# Side-chain changes in a minibinder against ribosomal RNA small subunit methyltransferase E

A surface that mixes small nonpolar patches with charged and polar groups poses a chemical problem: a binder must cover the hydrocarbon while replacing the hydrogen bonds that neighbouring groups would otherwise make with water. The largely helical site considered here, on ribosomal RNA small subunit methyltransferase E from Betaproteobacteria, is such a surface.

Target sequence: MEENRFYHSENLELKHVVELGAQTNIHATKVLRLKVGDQFALFNGDGFDYVARVIELSKHKTSVEIIDRYEVNHESPLKITLAQGLAAGDKMDWIIQKAVELGIQSIQPLLTERSIIKLDRERAVKKIEHWRTVAISACEQTGRSFIPDISSPTHLTQWLSNQNQTTDSLKLILTPAKAQNLNHLEKPSSPVVFMVGPEGGFSEKEMDLALRSGFVPVNFGKRILRTETASIVALSIMQNLWGDFA

Starting minibinder, 93 residues: MIKTVGNLTLNLRSEKDIIQGYTYKYAKVRVRSEETGGYRYEFFEKNVDKNFLAWYEYYDDEDEDDENYNDVEVTDDQLSDIVDVVLDAFKEL

In silico complex, binder last:
Amino acid sequence: MEENRFYHSENLELKHVVELGAQTNIHATKVLRLKVGDQFALFNGDGFDYVARVIELSKHKTSVEIIDRYEVNHESPLKITLAQGLAAGDKMDWIIQKAVELGIQSIQPLLTERSIIKLDRERAVKKIEHWRTVAISACEQTGRSFIPDISSPTHLTQWLSNQNQTTDSLKLILTPAKAQNLNHLEKPSSPVVFMVGPEGGFSEKEMDLALRSGFVPVNFGKRILRTETASIVALSIMQNLWGDFA
Amino acid sequence: MIKTVGNLTLNLRSEKDIIQGYTYKYAKVRVRSEETGGYRYEFFEKNVDKNFLAWYEYYDDEDEDDENYNDVEVTDDQLSDIVDVVLDAFKEL
């Protein structure tokens, strides 16, 4: 928590010298005000934190030497994929950030009938890059040295056809109607896929298709939860019941 | 607040919040290129107690300019200047 950790996209090897990326350099020089000889951590998603020592520091260029490494595994043993109907504005960013904090393994953005946002191919590429940056930033803050996967946005009906072909996952869908409480489900021995709709929810057709694809409806009490709230609540409960909060 | 950085115009909104005993400062920055007229949105979050600043580009689908979004390239020097503006704004919170 008091140690500074930054993502570095390249391989990190002991005794090698690496040049910091521009964003990390700005943070190091303007926020942390590091000096030659100071140390901090870099990670690239391989499950190690690398100890970096500043060897050169200038306005536009900071070089560090990798002097040590250690394994960091803060991953939950419960493997959860959040299949999230696209949320508007910064709600999607919030959902991703909090899902990383709650130990998510993978996020599948879903294009649904009631999503406010329409994504063409070019915009989808930019959105994926952005969402991965949000997840990486959350890893920097939470101490995760493995970066959750953010899949390309996929149309719900097509994604569900792929889910039909697998029977190993526990498949859950949030619905306000006729549903089970998570407490009544047995602890899964396999990964969990949890589907949450956009602000407008799932259409009747989408719900029917999900149920036919093996998704078990679940709800959380009698009050309507906003999509970003629902995702956080579900993840928290699953980690408490079956994951590393227990 | 509105600030100029070279050929960029920044429209910055900032706020402070206390969450679980930590002080957070936030800034949403709309960056307009005077050269192209395009927009780029940056979000900044500072945990004051940890002296940690996170920032990233975001896409604001609820902004009235969303349908006319034009990606704006920001150089490393320009980003550094934007960070200075944000840190100065945070001092006033």
């Amino acid at each position: 928590m008091e140690e500074n950790r930054f993502y570095h996209s390249e391989n990190l090897e002991l005794k090698h010298v690496v040049e910091l990326g521009a964003q990390t350099n700005i943070h190091a020089t303007k926020v942390l005000r590091l000096k030659v000889g100071d140390q901090f951590a870099l990670f690239n998603g391989d499950g190690f934190d690398y100890v970096a020592r500043v060897i050169e520091l200038s306005k536009h260029k900071t070089s560090v030497e990798i002097i040590d490494r250690y394994e960091v595994n803060h991953e939950s043993p419960l493997k959860i994929t959040l299949a999230q109907g696209l949320a508007a504005g910064d709600k999607m960013d919030w959902i991703i950030q909090k899902a990383v904090e709650l130990g998510i393994q993978s996020i599948q953005p879903l294009l649904t009938e009631r999503s406010i946002i329409k994504l063409d191919r070019e915009r989808a590429v930019k959105k994926i890059e952005h969402w991965r940056t949000v997840a990486i930033s959350a890893c920097e803050q939470t101490g995760r040295s493995f970066i959750p996967d953010i899949s390309s946005p996929t149309h719900l009906t097509q994604w569900l056809s792929n889910q039909n072909q697998t029977t190993d996952s526990l498949k859950l869908i949030l619905t306000p109607a006729k549903a089970q409480n998570l407490n009544h489900l047995e602890k899964p021995s396999s990964p969990v896929v949890f589907m949450v709709g956009p602000e407008g929810g799932f259409s009747e057709k989408e719900m029917d298709l999900a149920l036919r694809s093996g998704f078990v409806p679940v709800n959380f009490g009698k009050r309507i939860l906003r999509t970003e709230t629902a995702s956080i609540v579900a993840l928290s409960i699953m980690q408490n019941l079956w994951g590393d909060f227990a | 607040m509105i600030k100029t950085v070279g050929n960029l115009t920044l429209n910055l909104r900032s706020e402070k919040d206390i969450i679980q005993g930590y002080t957070y400062k936030y800034a949403k920055v709309r960056v307009r290129s005077e050269e192209t007229g395009g927009y780029r949105y940056e979000f900044f979050e500072k945990n004051v107690d940890k002296n940690f600043l996170a920032w990233y580009e975001y896409y604001d689908d609820e902004d009235e300019d969303d349908e006319n979004y034009n990606d704006v390239e920001v150089t490393d020097d320009q980003l550094s200047d934007i960070v200075d503006v944000v840190l100065d704004a945070f001092k006033e919170l």

All structures and shifts in binding come from a computational model that assesses predicted interfaces, and none is measured.

At the start, the binder's fifth strand, residues 51 to 57, runs past target Gln23, Ile26, His27, Val31 and His130. The following loop reaches target Lys127, and the binder's helix lies against target Ile26 and Lys30. Each variant is made from, and compared with, the best design so far, called the parent. Changes always refer to binder residues.

## 1. p.Phe43His + p.Tyr58Asn

Predicted affinity rises with p.Phe43His + p.Tyr58Asn, and this variant becomes the parent. Position 43, on the fourth strand, has no persistent target contact before or after, and loop position 58 only grazes the surface. Elsewhere, binder Glu45 gains a hydrogen bond to target Gln97 and binder Tyr56 settles against target Ser137, while binder Lys28 loses its salt bridge to target Asp90. The benefit may be indirect, and neither change can be credited alone.

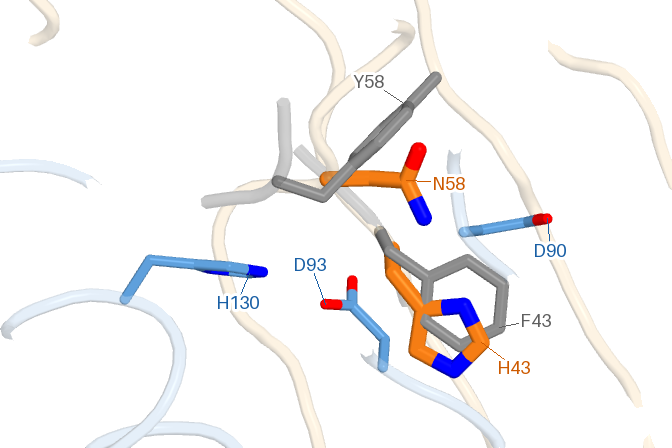
Changes p.Tyr58Asn + p.Phe43His, with old side chains in gray, new ones in orange, and target Asp90, Asp93 and His130 in blue. These views use one predicted model apiece and draw its polar contacts as dashes; the discussion ignores those that don't recur across predictions.

## 2. p.Trp55Thr + p.Asp77Gly

The pair p.Trp55Thr + p.Asp77Gly gives a large predicted loss. In the parent, Trp55 rests on target Gln23, Ile26 and His27, and helical Asp77 hydrogen-bonds to target His60. The variant cannot be placed reliably. Threonine may be too short to cover the patch, while glycine removes a hydrogen-bonding group and may loosen the helix.

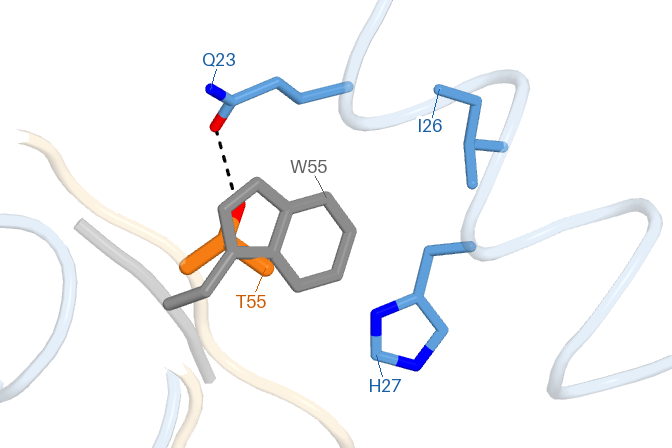
Change p.Trp55Thr with target Gln23, Ile26 and His27.

## 3. p.Asn51Phe + p.Asp76Leu

With p.Asn51Phe + p.Asp76Leu, the design is predicted to bind far worse, and no dependable complex emerges. Binder Asn51 normally hydrogen-bonds to the backbone of target Val31, and binder Asp76 touches target Ala22. Phenylalanine cannot supply that bond and adds considerable bulk, a plausible cost that cannot be separated from the effect of leucine.

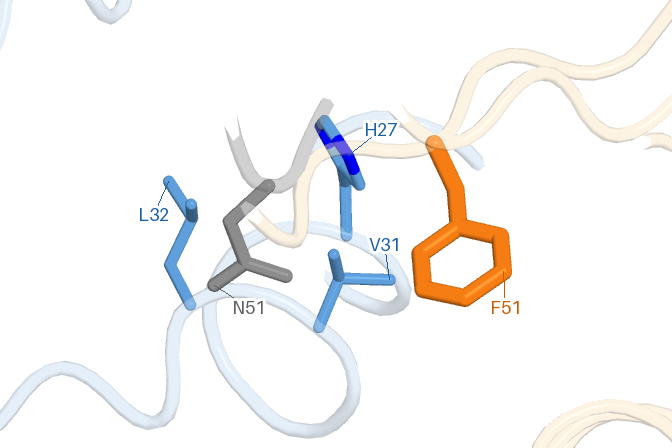
Change p.Asn51Phe, superimposed on the parent's pose, with target His27, Val31 and Leu32.

## 4. p.Asn51Ile + p.Leu53Asn + p.Glu64Trp

The variant p.Asn51Ile + p.Leu53Asn + p.Glu64Trp greatly underperforms in silico, and its position on the target is uncertain. It removes the Asn51 amide, the leucine that covers target Val31, and the loop carboxylate paired with target Arg123. Both variants lacking Asn51 fare badly, which suggests, without isolating it, that its hydrogen bond matters.

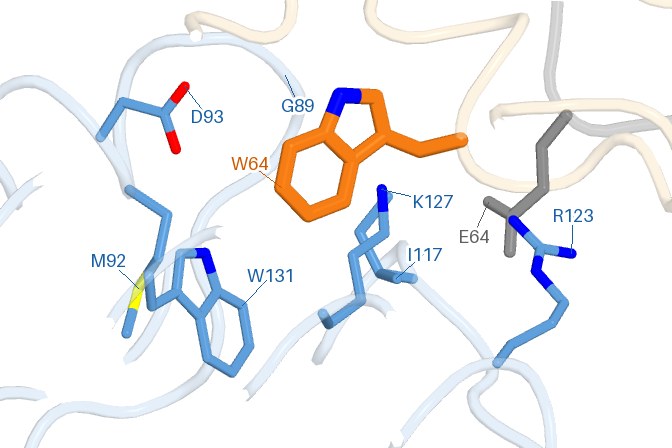
Change p.Glu64Trp with target residues including Ile117, Arg123 and Lys127.

## 5. p.Leu53Ala + p.Glu64His + p.Val83Ala

Predicted affinity falls with p.Leu53Ala + p.Glu64His + p.Val83Ala. Binder Ala53 keeps the backbone hydrogen bond to target His27 and still touches target Val31, but binder Asn51 loses its bond to that valine. Position 64 gives up its salt bridge, and helix position 83 meets target Lys30 instead of Ile26. Thinner nonpolar coverage by the two alanines may contribute.

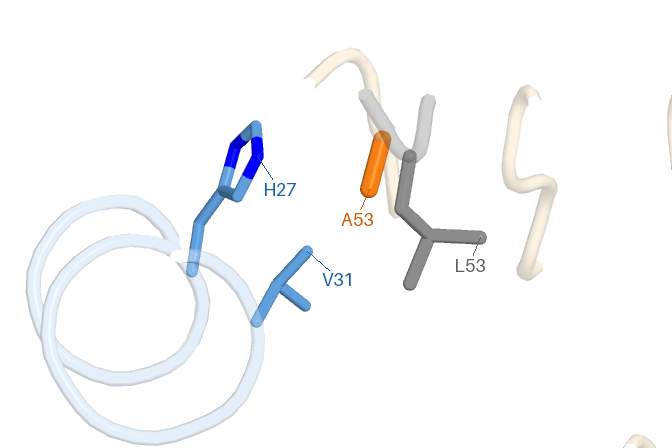
Change p.Leu53Ala with target His27 and Val31.

## 6. p.Glu45Arg + p.Tyr56Glu

A design carrying p.Glu45Arg + p.Tyr56Glu is expected to be a weaker binder. Arginine at position 45 only brushes target Gln97, forfeiting the hydrogen bond. Binder Tyr56 spans target His130, Thr133, Val134 and Ser137, whereas glutamate retains only His130 and Val134 and brings negative charge near target Asp93. Lost contact and repulsion are both plausible causes.

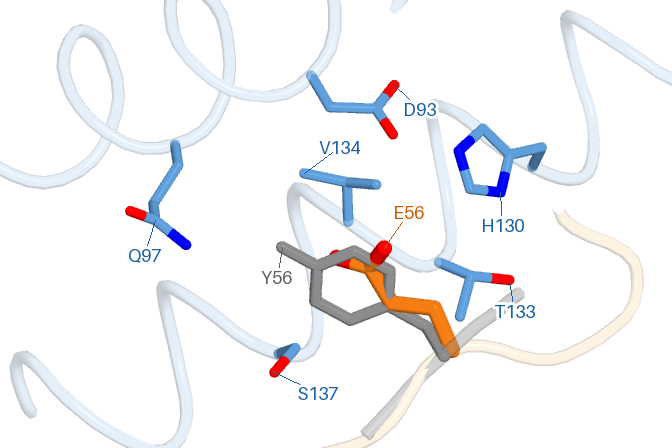
Change p.Tyr56Glu with target residues including Asp93, His130, Val134 and Ser137.

## 7. p.Phe52Tyr + p.Tyr59Val + p.Glu64Ala

Together, p.Phe52Tyr + p.Tyr59Val + p.Glu64Ala yield a predicted gain and are carried forward. The ring at position 52 leaves target His27 but stays against Phe6, Glu140 and Gln141. As tyrosine, it adds hydrogen bonds to target Glu140 and to both the side chain and backbone of target Ser137. In the binder's loop, Val59 and Ala64 retain little contact, and the salt bridge to target Arg123 disappears. The new hydroxyl may outweigh these losses, although its effect is not isolated.

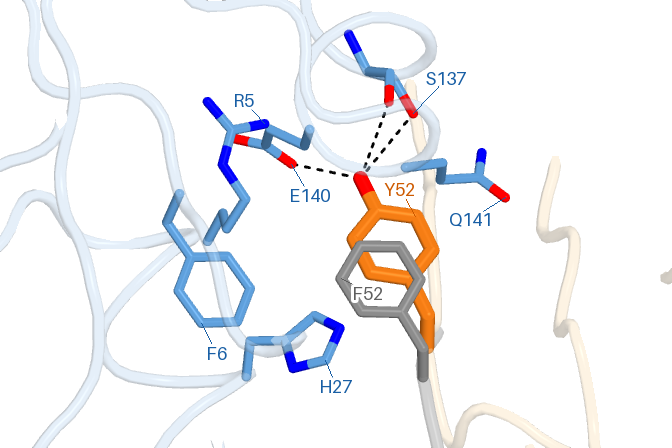
Change p.Phe52Tyr with target residues including Phe6, Ser137, Glu140 and Gln141.

## 8. p.Tyr52Ser

The single change p.Tyr52Ser brings a predicted loss. Serine makes no lasting target contact, and a new salt bridge between binder Asp65 and target Arg123 does not compensate. A hydroxyl alone appears insufficient: the ring probably both covers target Phe6 and carries the polar group out to target Ser137 and Glu140.

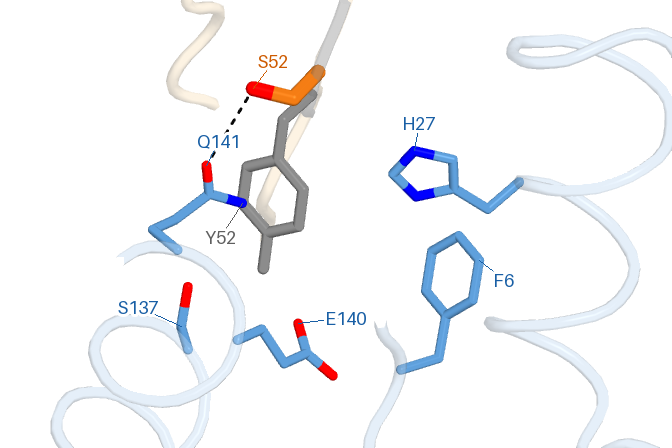
Change p.Tyr52Ser with target Phe6, His27, Ser137, Glu140 and Gln141.

## 9. p.Leu53Ala

With p.Leu53Ala alone, predicted affinity falls sharply, and the model finds no convincing bound arrangement. Alanine can still form the backbone hydrogen bond to target His27, as variant 5 shows, so the likelier cost is the loss of leucine's bulk against target Val31. The milder loss in variant 5 involves a different parent and accompanying changes, and the contacts do not explain the difference.

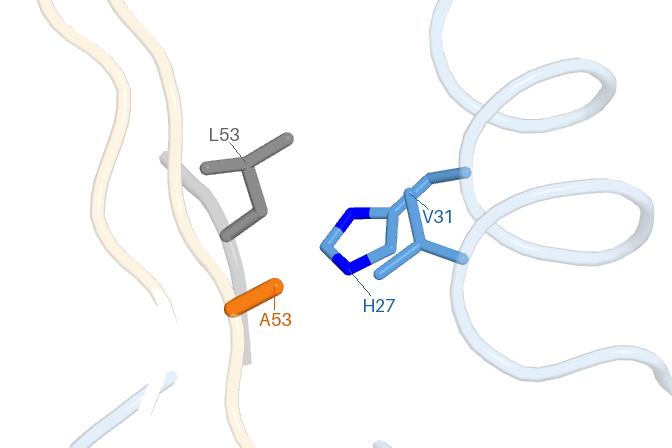
Change p.Leu53Ala beside target His27 and Val31.

## 10. p.Trp55Met

The p.Trp55Met variant is predicted to bind far better and becomes the parent. Methionine keeps contact with target Gln23 and Ile26, adds His27, and forms a hydrogen bond from its own backbone to Gln23. Binder Glu57 also bonds to that glutamine, binder Lys28 regains target Asp90, and binder Tyr56 recovers packing against target Ser137 that lapses in variant 7. A slender, flexible side chain probably lets the strand seat more closely than the rigid indole allows.

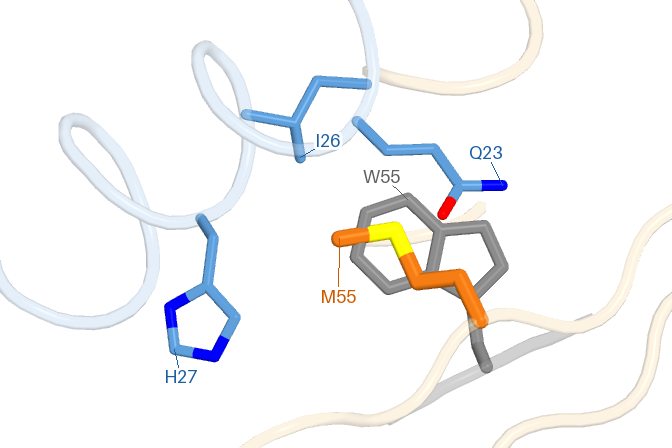
Change p.Trp55Met with target Gln23, Ile26 and His27.

## 11. p.Glu67Gln

The p.Glu67Gln variant underperforms its parent in silico. Neither residue at this loop position engages the target consistently, so direct contacts do not explain the result. Binder Asn58 and Asp60 stop resting on target Lys126, and binder Tyr56 loses packing with target Ser137, suggesting that removing the charge alters the loop and adjoining strand.

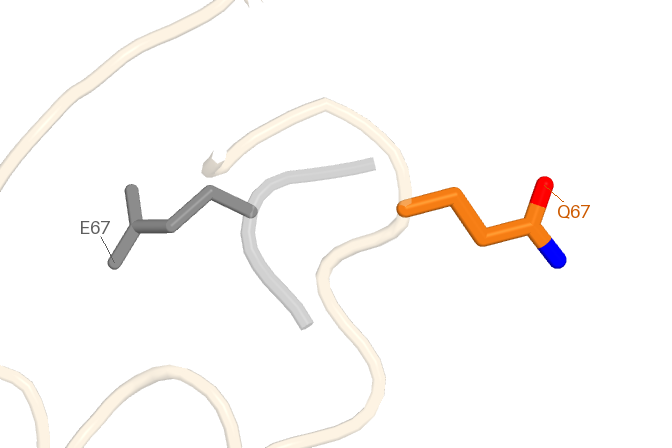
Change p.Glu67Gln, with the parent superimposed on the variant's pose and no target residue near enough to draw.

## 12. p.Tyr56Arg + p.Asp84Tyr

A large predicted loss follows p.Tyr56Arg + p.Asp84Tyr, with no trustworthy placement of the binder. The parent's Tyr56 lies along the target helix from His130 to Ser137 and hydrogen-bonds to that serine, while its Asp84 pairs with target Lys30. The variant removes both the ring and the complementary charge, and either could account for the result.

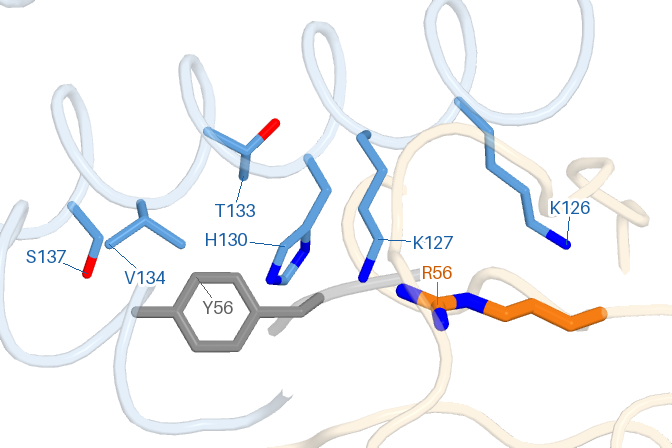
Change p.Tyr56Arg, superimposed on the parent's pose, with target residues including His130, Thr133, Val134 and Ser137.

## 13. p.Tyr56Trp

With p.Tyr56Trp, the design is expected to be a weaker binder. Tryptophan still covers target His130, Val134 and Ser137, but loses Thr133 and the hydrogen bond to Ser137. The binder shifts: its Lys28 salt bridge breaks, and its Met55 loses both target Ile26 and the backbone bond to target Gln23. Despite some new loop and helix contacts, the larger ring seems to unseat the strand.

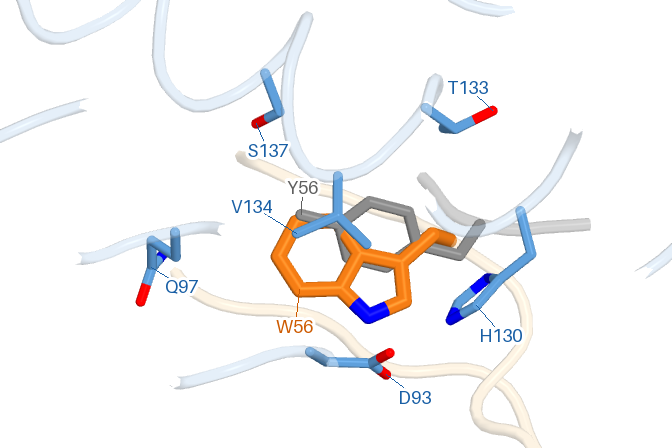
Change p.Tyr56Trp with target residues including His130, Thr133, Val134 and Ser137.

## 14. p.Met55Tyr + p.Glu62Lys

Predicted affinity falls steeply with p.Met55Tyr + p.Glu62Lys. Binder Tyr55 touches target Gln23 and bonds to its backbone, but leaves target Ile26 and His27. In the parent's loop, Glu62 nestles against target Ala88 and Ile117, bonds to the backbone of target Gly89 and pairs with target Lys127. Lysine keeps none of these contacts. Charge reversal and a poorly fitting ring may both contribute.

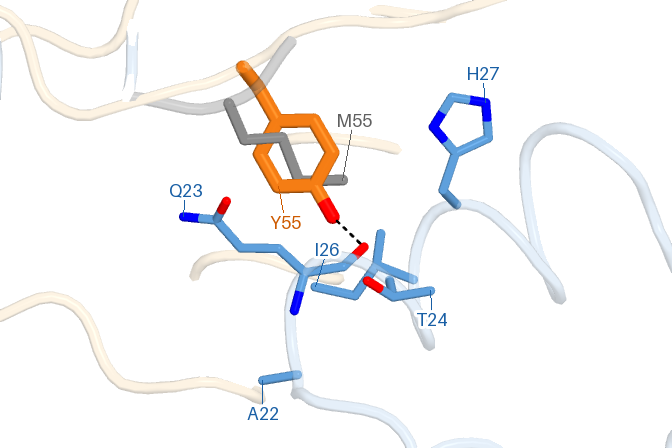
Change p.Met55Tyr with target residues including Gln23, Ile26 and His27.

## 15. p.Glu45Pro + p.Asp61Ser

The variant p.Glu45Pro + p.Asp61Ser is predicted to bind far worse, and its bound geometry is unresolved. Binder Glu45 hydrogen-bonds to target Gln97, whereas binder Asp61 only skims target Arg123. Proline removes that bond and generally disrupts strands, making it a plausible but unproven cause.

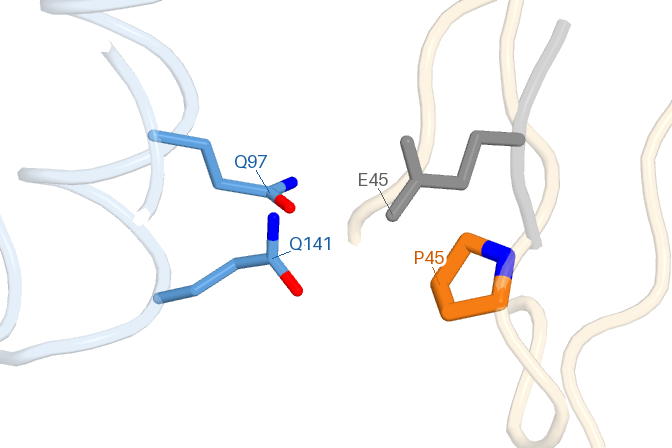
Change p.Glu45Pro, superimposed on the parent's pose, with target Gln97 and Gln141.

## The resulting design and the preferences of the site

Variant 10 is the best overall and is predicted to bind far better than the starting design. It carries p.Phe43His + p.Phe52Tyr + p.Trp55Met + p.Tyr58Asn + p.Tyr59Val + p.Glu64Ala, and its interface is modelled with confidence.

Final sequence: MIKTVGNLTLNLRSEKDIIQGYTYKYAKVRVRSEETGGYRYEHFEKNVDKNYLAMYENVDDEDADDENYNDVEVTDDQLSDIVDVVLDAFKEL

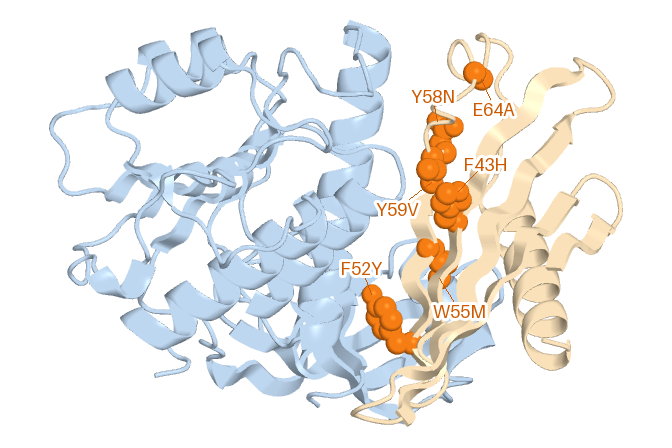
The final complex, with the target pale blue, the binder pale orange, and side chains that differ from the start as orange spheres.

The predictions favor an interface carried by the binder's fifth strand. Single changes support tyrosine at 52, reaching target Phe6, Ser137 and Glu140; leucine at 53, covering target Val31; flexible methionine at 55, fitting against target Gln23, Ile26 and His27; and tyrosine at 56, lying along target His130 to Ser137.

With less certainty, because the evidence comes from combined changes, they favor keeping the surrounding polar partners: binder Asn51 for the backbone of target Val31, binder Glu45 for target Gln97, and acidic residues at binder positions 62 and 84 for target Lys127 and Lys30.

They disfavor small side chains at 52 and 53, tryptophan at 55 or 56, and probably a charged residue at 56, a positive charge at 62 or proline at 45. Even binder Glu67, which lacks a stable target contact, appears worth keeping. Overall, the modelled site prefers side chains that cover its nonpolar patches while leaving the strand close enough to form its hydrogen bonds.